The target is a bacterial RiboL-PSP-HEPN domain-containing protein.

Target sequence: MTSRAYAIFETGMQDVAKLIQLFDNLESQEQRQQYEVLKRAALVMTAAAWETYIEAFAIEQVEAKLALSEDEFTAAYIRRRLDHEINRLHNPTSDKVKKLFIEFLGVDITESWRWNNYTPKEARERLDKWLKMRGDAVHQICQSGDPKNAHLVKREDLDKAVRFFRELANSTDGIIK

Starting minibinder sequence: SEEEAELEEEEEILPRRFRRGRRKFFRTGRKIIAVYERIDEGDPADPERLEALFDELLQIEDDLAALKRRFAR

Computed backbone of the complex, before any changes:
């Protein structure tokens, strides 16, 4: 059983998979250099799919708890507080996600971030690294006097990022299973 | 009261603008796919058009980030 937030994440990742497929179908190194932007788009969209997921998931989990509450005044206050925090949550690093879930749900969601070859600590560090790489891809345009952007996103790192974010969303979503 | 109505309107408008912007972001990503698929079909789409669409993708992200900062007190 998966959340509605996870279904939205999977839809976004289908677009990412298509971008990667199109890049991998390029037949020459010259074309891969010429269309390197497909990899940057895939990375940026992967991070956006995660951001959309974690915001929607937090809302979904808090609403499930509020549906059990008989105190309408307190529930309304919590909804307004959550909306405020979600609407200011930009670039949801591991620390920001941790603080959000502790405040509204009383749990360190990042402790659920455990799968083959990853402890929660390693997952937190890796999330922050991938979000920084996404940020570097964004800022490269602001500094675009440099003709060599070929090293912004390595193809191998894109695979690692996509697998990472899929596992991250799956392990986060698993707290409802 | 008029002040209460304005506050309620602001609360509703910002979340809807964010959701609309997030949908526009993914639609722009799909335009990149569509432009590339035309190259595969023999159309002379060029990499500069793809870069322009990527710039648009990033501009939407910046607009969404700015919207979030303005919503915060």
């Amino acid at each position: 059983m998966t959340s509605r937030a996870y279904a939205i994440f999977e839809t976004g990742m289908q677009d990412v998979a298509k971008l990667i497929q199109l890049f991998d179908n390029l037949e020459s190194q010259e074309q891969r250099q010429q269309y390197e932007v497909l990899k940057r788009a895939a990375l940026v969209m992967t991070a956006a799919a995660w951001e959309t997921y974690i915001e929607a998931f937090a809302i979904e989990q808090v609403e499930a708890k509020l549906a059990l509450s008989e105190d309408e005044f307190t529930a309304a206050y919590i909804r307004r507080r959550l909306d405020h925090e979600i609407n200011r949550l930009h670039n949801p690093t591991s620390d920001k996600v941790k603080k959000l879930f502790i405040e509204f749900l009383g749990v360190d969601i990042t402790e659920s971030w455990r799968w083959n070859n990853y402890t929660p600590k390693e997952a937190r560090e890796r999330l922050d690294k991938w979000l920084k790489m996404r940020g570097d891809a964004v800022h490269q345009i602001c500094q675009s006097g440099d003709p060599k952007n070929a090293h912004l996103v390595k193809r191998e790192d894109l695979d690692k990022a996509v697998r990472f974010f899929r596992e991250l969303a799956n392990s986060t979503d698993g707290i409802i299973k | 009261s008029e002040e209460e109505a304005e506050l309620e309107e602001e609360e509703e408008i910002l979340p809807r603008r964010f959701r609309r912007g997030r949908r526009k972001f993914f639609r722009t990503g799909r335009k990149i796919i569509a432009v590339y698929e035309r190259i595969d079909e023999g159309d002379p789409a060029d990499p500069e058009r793809l870069e322009a669409l990527f710039d648009e993708l990033l501009q939407i992200e910046d607009d969404l980030a700015a919207l979030k900062r303005r919503f915060a007190r």

All structures, and all judgments of whether a mutation helps or harms binding, are computed rather than measured.

## Round 1: E51Q/F54Y

In binder helix 3, E51 touches target V37 and forms a salt bridge with R40, while F54 rests on target V37, R40, A41 and V44. E51Q/F54Y is a poorer predicted binder than the starting design, which remains the parent. No reliable pose emerges. The lost charge or a hydroxyl in a largely nonpolar site could be responsible.

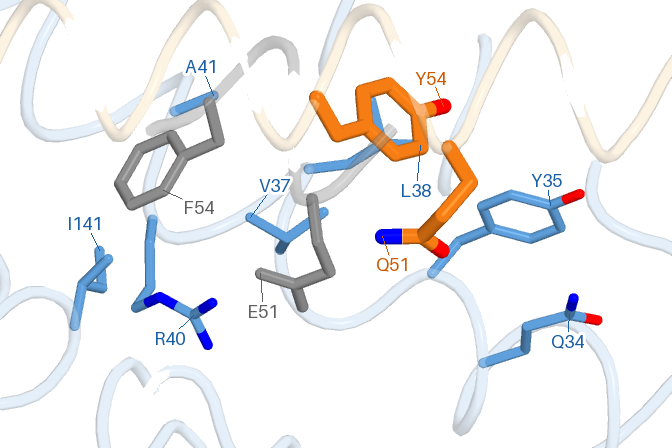
E51Q/F54Y near target V37, R40 and A41, with old side chains gray, new ones orange and target residues blue. Dashes in these pictures mark polar contacts in a single prediction; only those that persist from model to model count as bonds in the text.

## Round 2: F26L

The ring of F26, in binder helix 2, lies against target M45, A48 and A49. F26L underperforms badly in silico, and its placement becomes uncertain. Since leucine is also hydrophobic, the ring's size or flat shape probably matters.

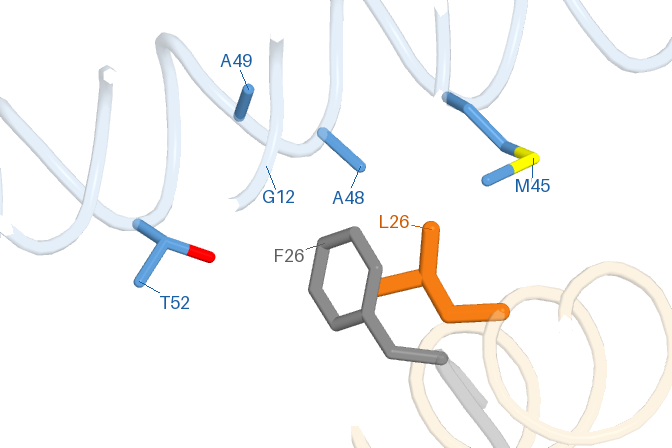
F26L beside target M45, A48 and A49.

## Round 3: I32W/A45W

Binder I32, in helix 2, grazes target L19, L38 and A41, and binder A45, in a loop, just reaches target Y35. I32W/A45W is a much poorer predicted binder, with no dependable pose. One or both sites may lack room for tryptophan: a light contact need not imply a cavity.

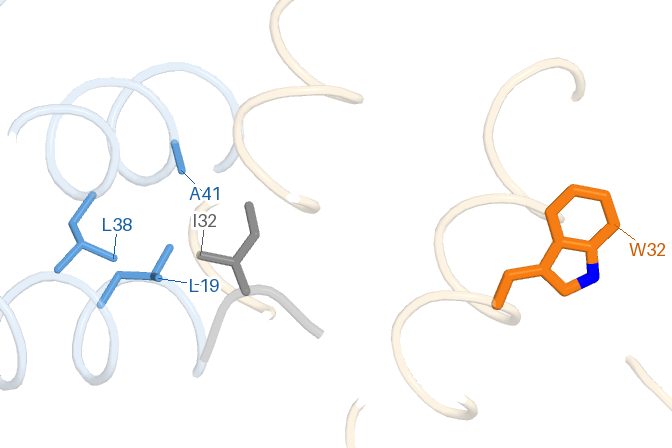
I32W laid onto the parent's pose, near target L19, L38 and A41.

## Round 4: Y36A

Y36, in binder helix 2, contacts target L22, L26, Y35 and L38. Y36A far outperforms the parent in silico and replaces it. Alanine still touches target L22 and L38, while binder E37 now presses against target K18, and binder D40 meets target L22 and hydrogen-bonds to N25. The smaller side chain likely lets the helix settle closer.

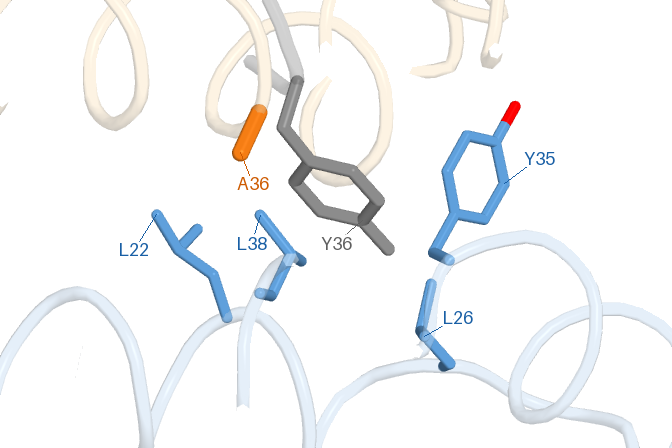
Y36A among target L22, L26, Y35 and L38.

## Round 5: A36Y/F54L

Binder A36 sits against target L22 and L38, and binder F54 covers target V37, R40, A41 and V44. A36Y/F54L proves a far poorer predicted binder. Tyrosine reaches only target L22, leucine only target V37 and L38, and the hydrogen bond to target N25 disappears. Given round 4, renewed bulk at position 36 could explain the loss without any harm from leucine.

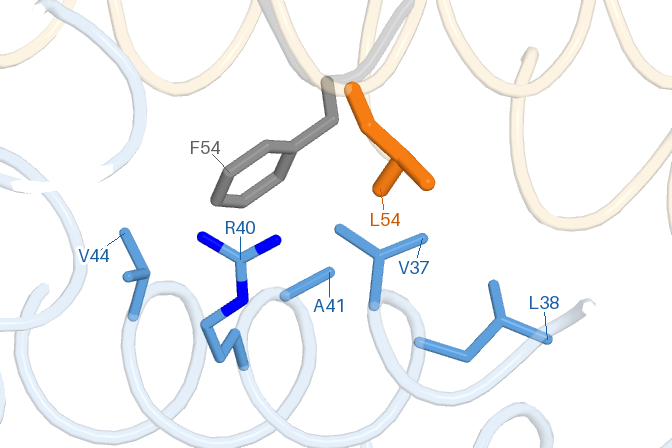
F54L with target V37, L38, R40, A41 and V44.

## Round 6: F25I/I32L

On binder helix 2, F25 spans target V44, M45 and A48, and I32 brushes target L19, L38 and A41. In silico, F25I/I32L underperforms. I25 scarcely reaches target A48, and L32 remains marginal. Losing the ring's reach is a plausible cause, although this pair cannot establish it.

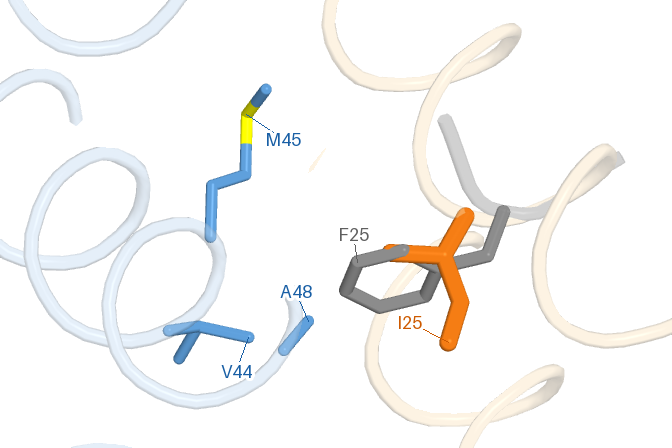
F25I facing target V44, M45 and A48.

## Round 7: F25V

F25V changes only the binder ring that covers target V44, M45 and A48. The result is a poorer predicted binder. Like isoleucine, valine merely grazes target A48, supporting the inference that short, branched side chains cannot span this patch.

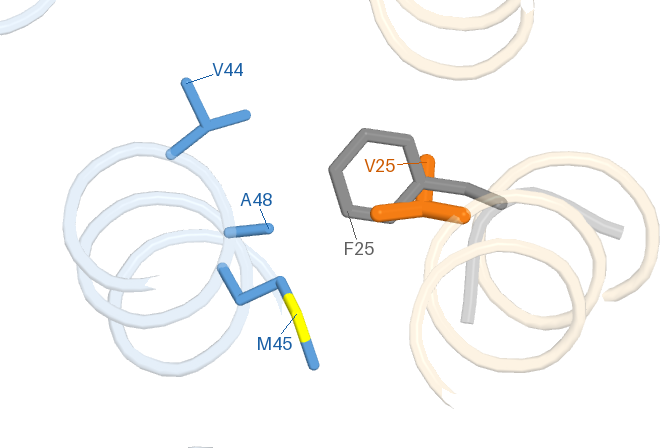
F25V facing target V44, M45 and A48.

## Round 8: E11D/I32V

E11D/I32V shortens binder E11, which touches target R80 from helix 1, and binder I32, at the edge of target L19, L38 and A41. Predicted binding is about unchanged, and the parent stays. D11 has no persistent partner, while V32 rests on target L19. Both positions seem to tolerate modest trimming.

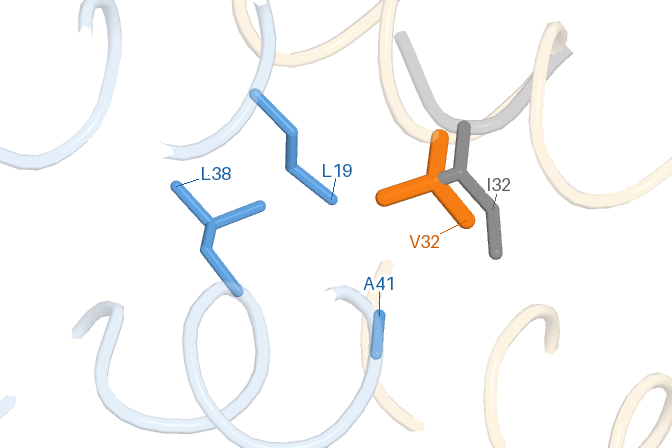
I32V near target L19, L38 and A41.

## Round 9: F18R

F18, in binder helix 2, makes only glancing contact with target E55 and N87. F18R underperforms by a wide margin in silico and cannot be placed reliably. Such sparse contacts do not explain the loss; the ring may help support the binder's own structure.

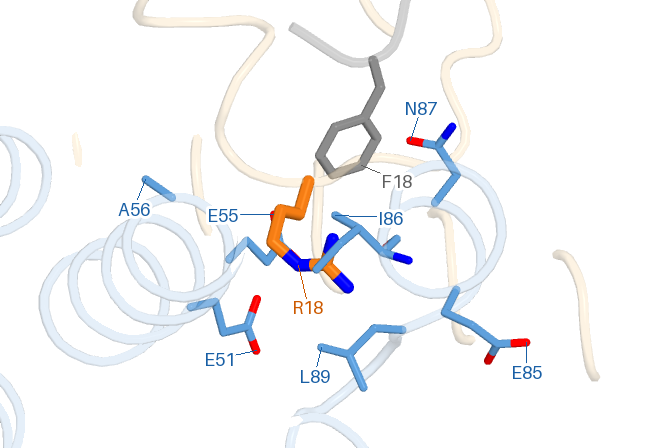
F18R laid onto the parent's pose, near target E55, I86 and N87.

## Round 10: F71L

Near the end of binder helix 3, F71 skims target H84. F71L is a better predicted binder and becomes the parent. Leucine lies against target N87. Elsewhere, binder E10 gains target I8 and binder L14 gains target T52 and A56, though binder F26 and K68 lose some contacts. The smaller residue may allow the whole binder to shift favorably.

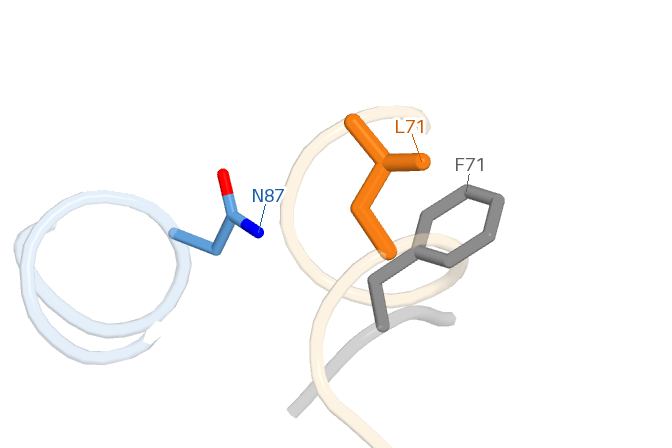
F71L beside target N87.

## Round 11: R22Y

From binder helix 2, R22 hydrogen-bonds to target T52 and forms a salt bridge with E55. R22Y performs much like the parent in silico and is not retained. Tyrosine lies against both target residues and hydrogen-bonds to E55, apparently compensating for the lost charge pair.

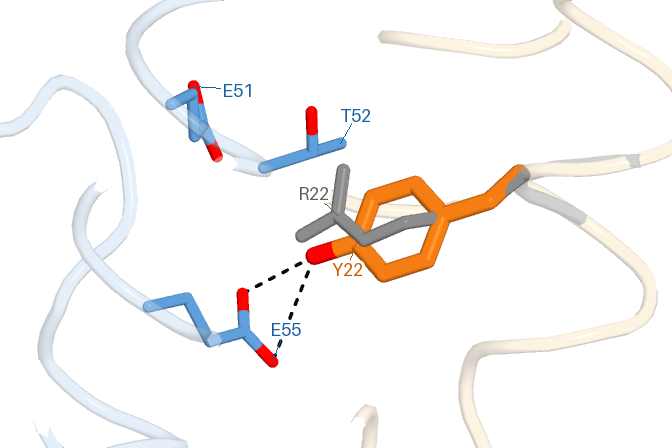
R22Y with target E51, T52 and E55.

## Round 12: R22Y/L50A

Here R22Y, at the contact with target T52 and E55, accompanies L50A, which trims a helix 3 leucine touching target Y35, V37 and L38. Predicted binding holds roughly level, so the parent stands. Y22 behaves as before, and A50 keeps only target Y35. The full leucine side chain appears dispensable in this setting.

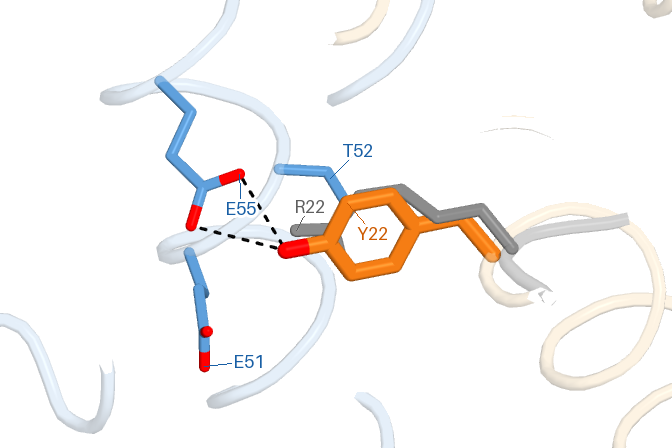
R22Y in the double mutant, near target E51, T52 and E55.

## Round 13: F54Q/K68I

Along binder helix 3, F54 covers target V37, R40, A41 and V44, while K68 pairs with the charges of target E51 and E55 and touches N87. F54Q/K68I makes a much poorer predicted binder, without a trustworthy pose. It offers a polar group to a hydrophobic patch and a hydrocarbon to an acidic one, and either mismatch could be costly.

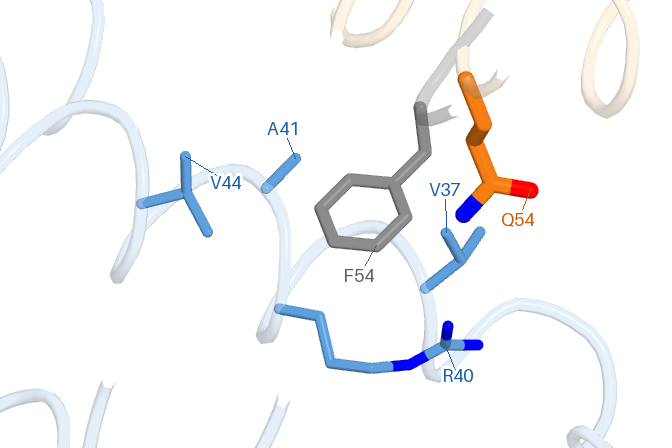
F54Q laid onto the parent's pose, against target V37, R40, A41 and V44.

## Round 14: R17F

R17, in binder helix 2, forms a salt bridge with target D83 and hydrogen-bonds to its backbone and to target N87. With R17F, the design underperforms in silico. The ring simply rests on target N87, probably a poor exchange for arginine's charge and hydrogen bonds.

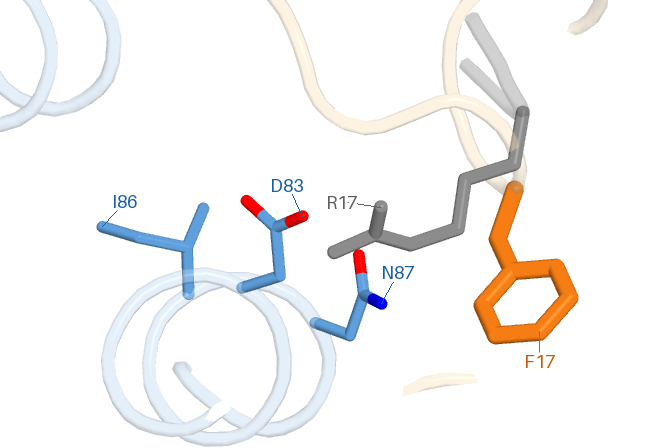
R17F near target D83, I86 and N87.

## Round 15: E11L/R22Y

In this parent, binder E11 grazes target I8, and binder R22 engages target T52 and E55. E11L/R22Y outperforms it in silico, and both mutations are carried forward. Y22 again hydrogen-bonds to target E55, L11 only brushes target I8, and binder L14 trades target T52 for I8 and E55. Because R22Y alone is neutral, the gain likely depends on E11L, possibly in concert with tyrosine. Leucine's own light contact does little to explain it.

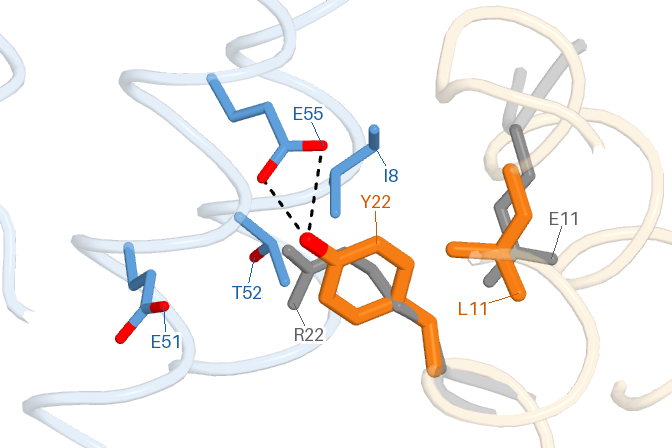
E11L/R22Y with target I8, E51, T52 and E55.

## Round 16: F54L/E61A

In binder helix 3, F54 contacts target V37, R40, A41 and V44, and E61 forms a salt bridge with target R134. F54L/E61A roughly matches the parent in silico and is set aside. Leucine keeps target V37, R40 and A41, while alanine makes no lasting contact. A smaller hydrophobe seems adequate at position 54, and the salt bridge seems optional.

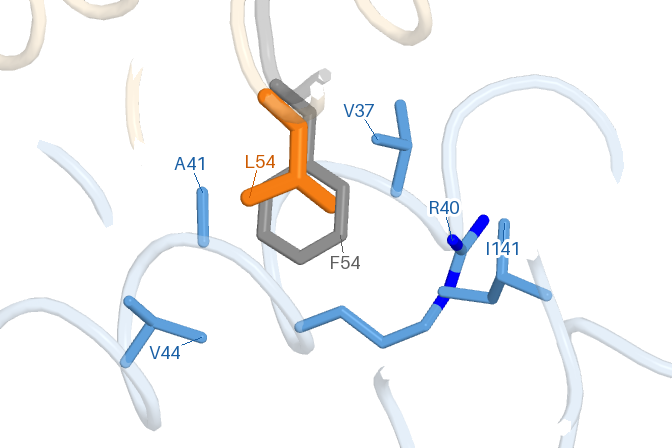
F54L near target V37, R40, A41 and V44.

## Round 17: F25L/G29K

Binder F25 covers target V44, M45 and A48; a turn along helix 2, G29 just meets target M45. F25L/G29K yields a poorer predicted binder. K29 leans on target M45, but L25 has no stable contact. This fits a need for the ring at position 25, although lysine may contribute to the loss.

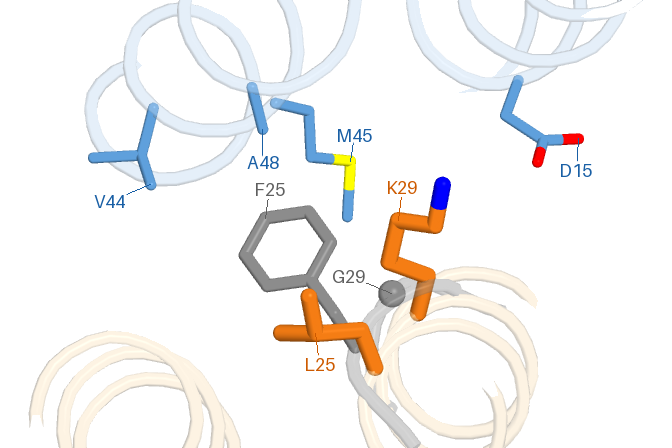
F25L/G29K with target D15, V44, M45 and A48.

## Round 18: L50I

L50, in binder helix 3, nestles against target Y35, V37 and L38. L50I leaves predicted binding essentially the same, and the parent is kept. Isoleucine touches the same residues, consistent with a permissive site.

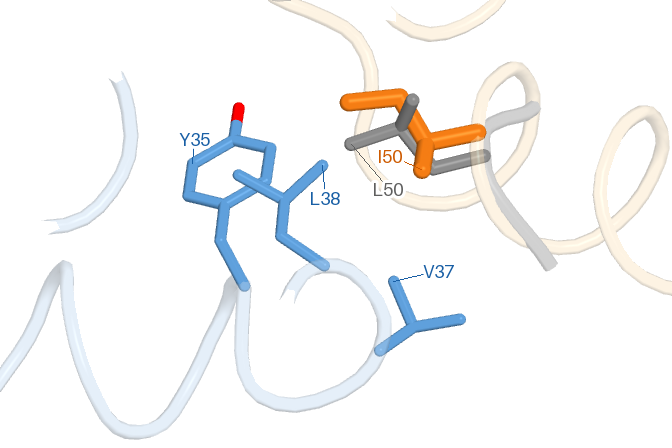
L50I against target Y35, V37 and L38.

## What the predictions favor

The best design is that of round 15. It carries E11L/R22Y/Y36A/F71L, has a confidently modelled interface and is a far better predicted binder than the start.

Final sequence: SEEEAELEEELEILPRRFRRGYRKFFRTGRKIIAVAERIDEGDPADPERLEALFDELLQIEDDLAALKRRLAR

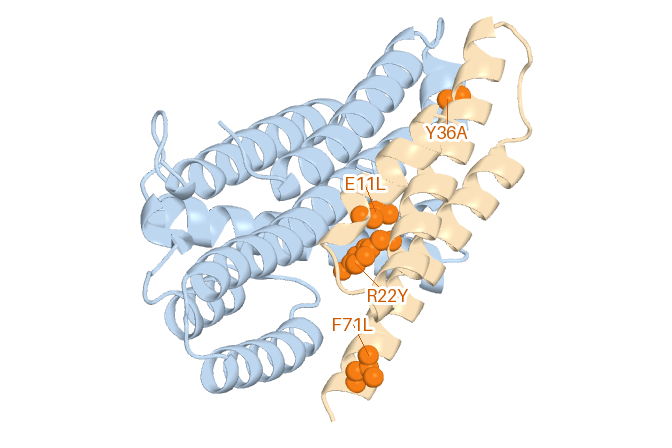
The final complex, with the target pale blue, the binder pale orange and side chains that differ from the start as orange spheres.

The predictions favor a hydrophobic center built on binder helices 2 and 3. Phenylalanine is preferred at position 25, over target V44, M45 and A48, and at neighboring position 26. Position 54 suits a nonpolar residue, phenylalanine or apparently leucine, against target V37 and A41. Smaller side chains do better at either end: alanine at 36, facing target L22 and L38, and leucine at 71, beside target N87.

Around this center, the models favor arginine at binder position 17 for target D83 and N87, phenylalanine at 18, and leucine at 11 together with tyrosine at 22. Lysine at 68 complements target E51 and E55, though its contribution is not isolated. Binder positions 50 and 61 appear forgiving.

The changes to avoid are bulk at binder position 36, aliphatic replacements at 25 or 26, phenylalanine at 17 and arginine at 18. Paired mutations also caution, less certainly, against polar groups at 54 and tryptophan at 32 or 45.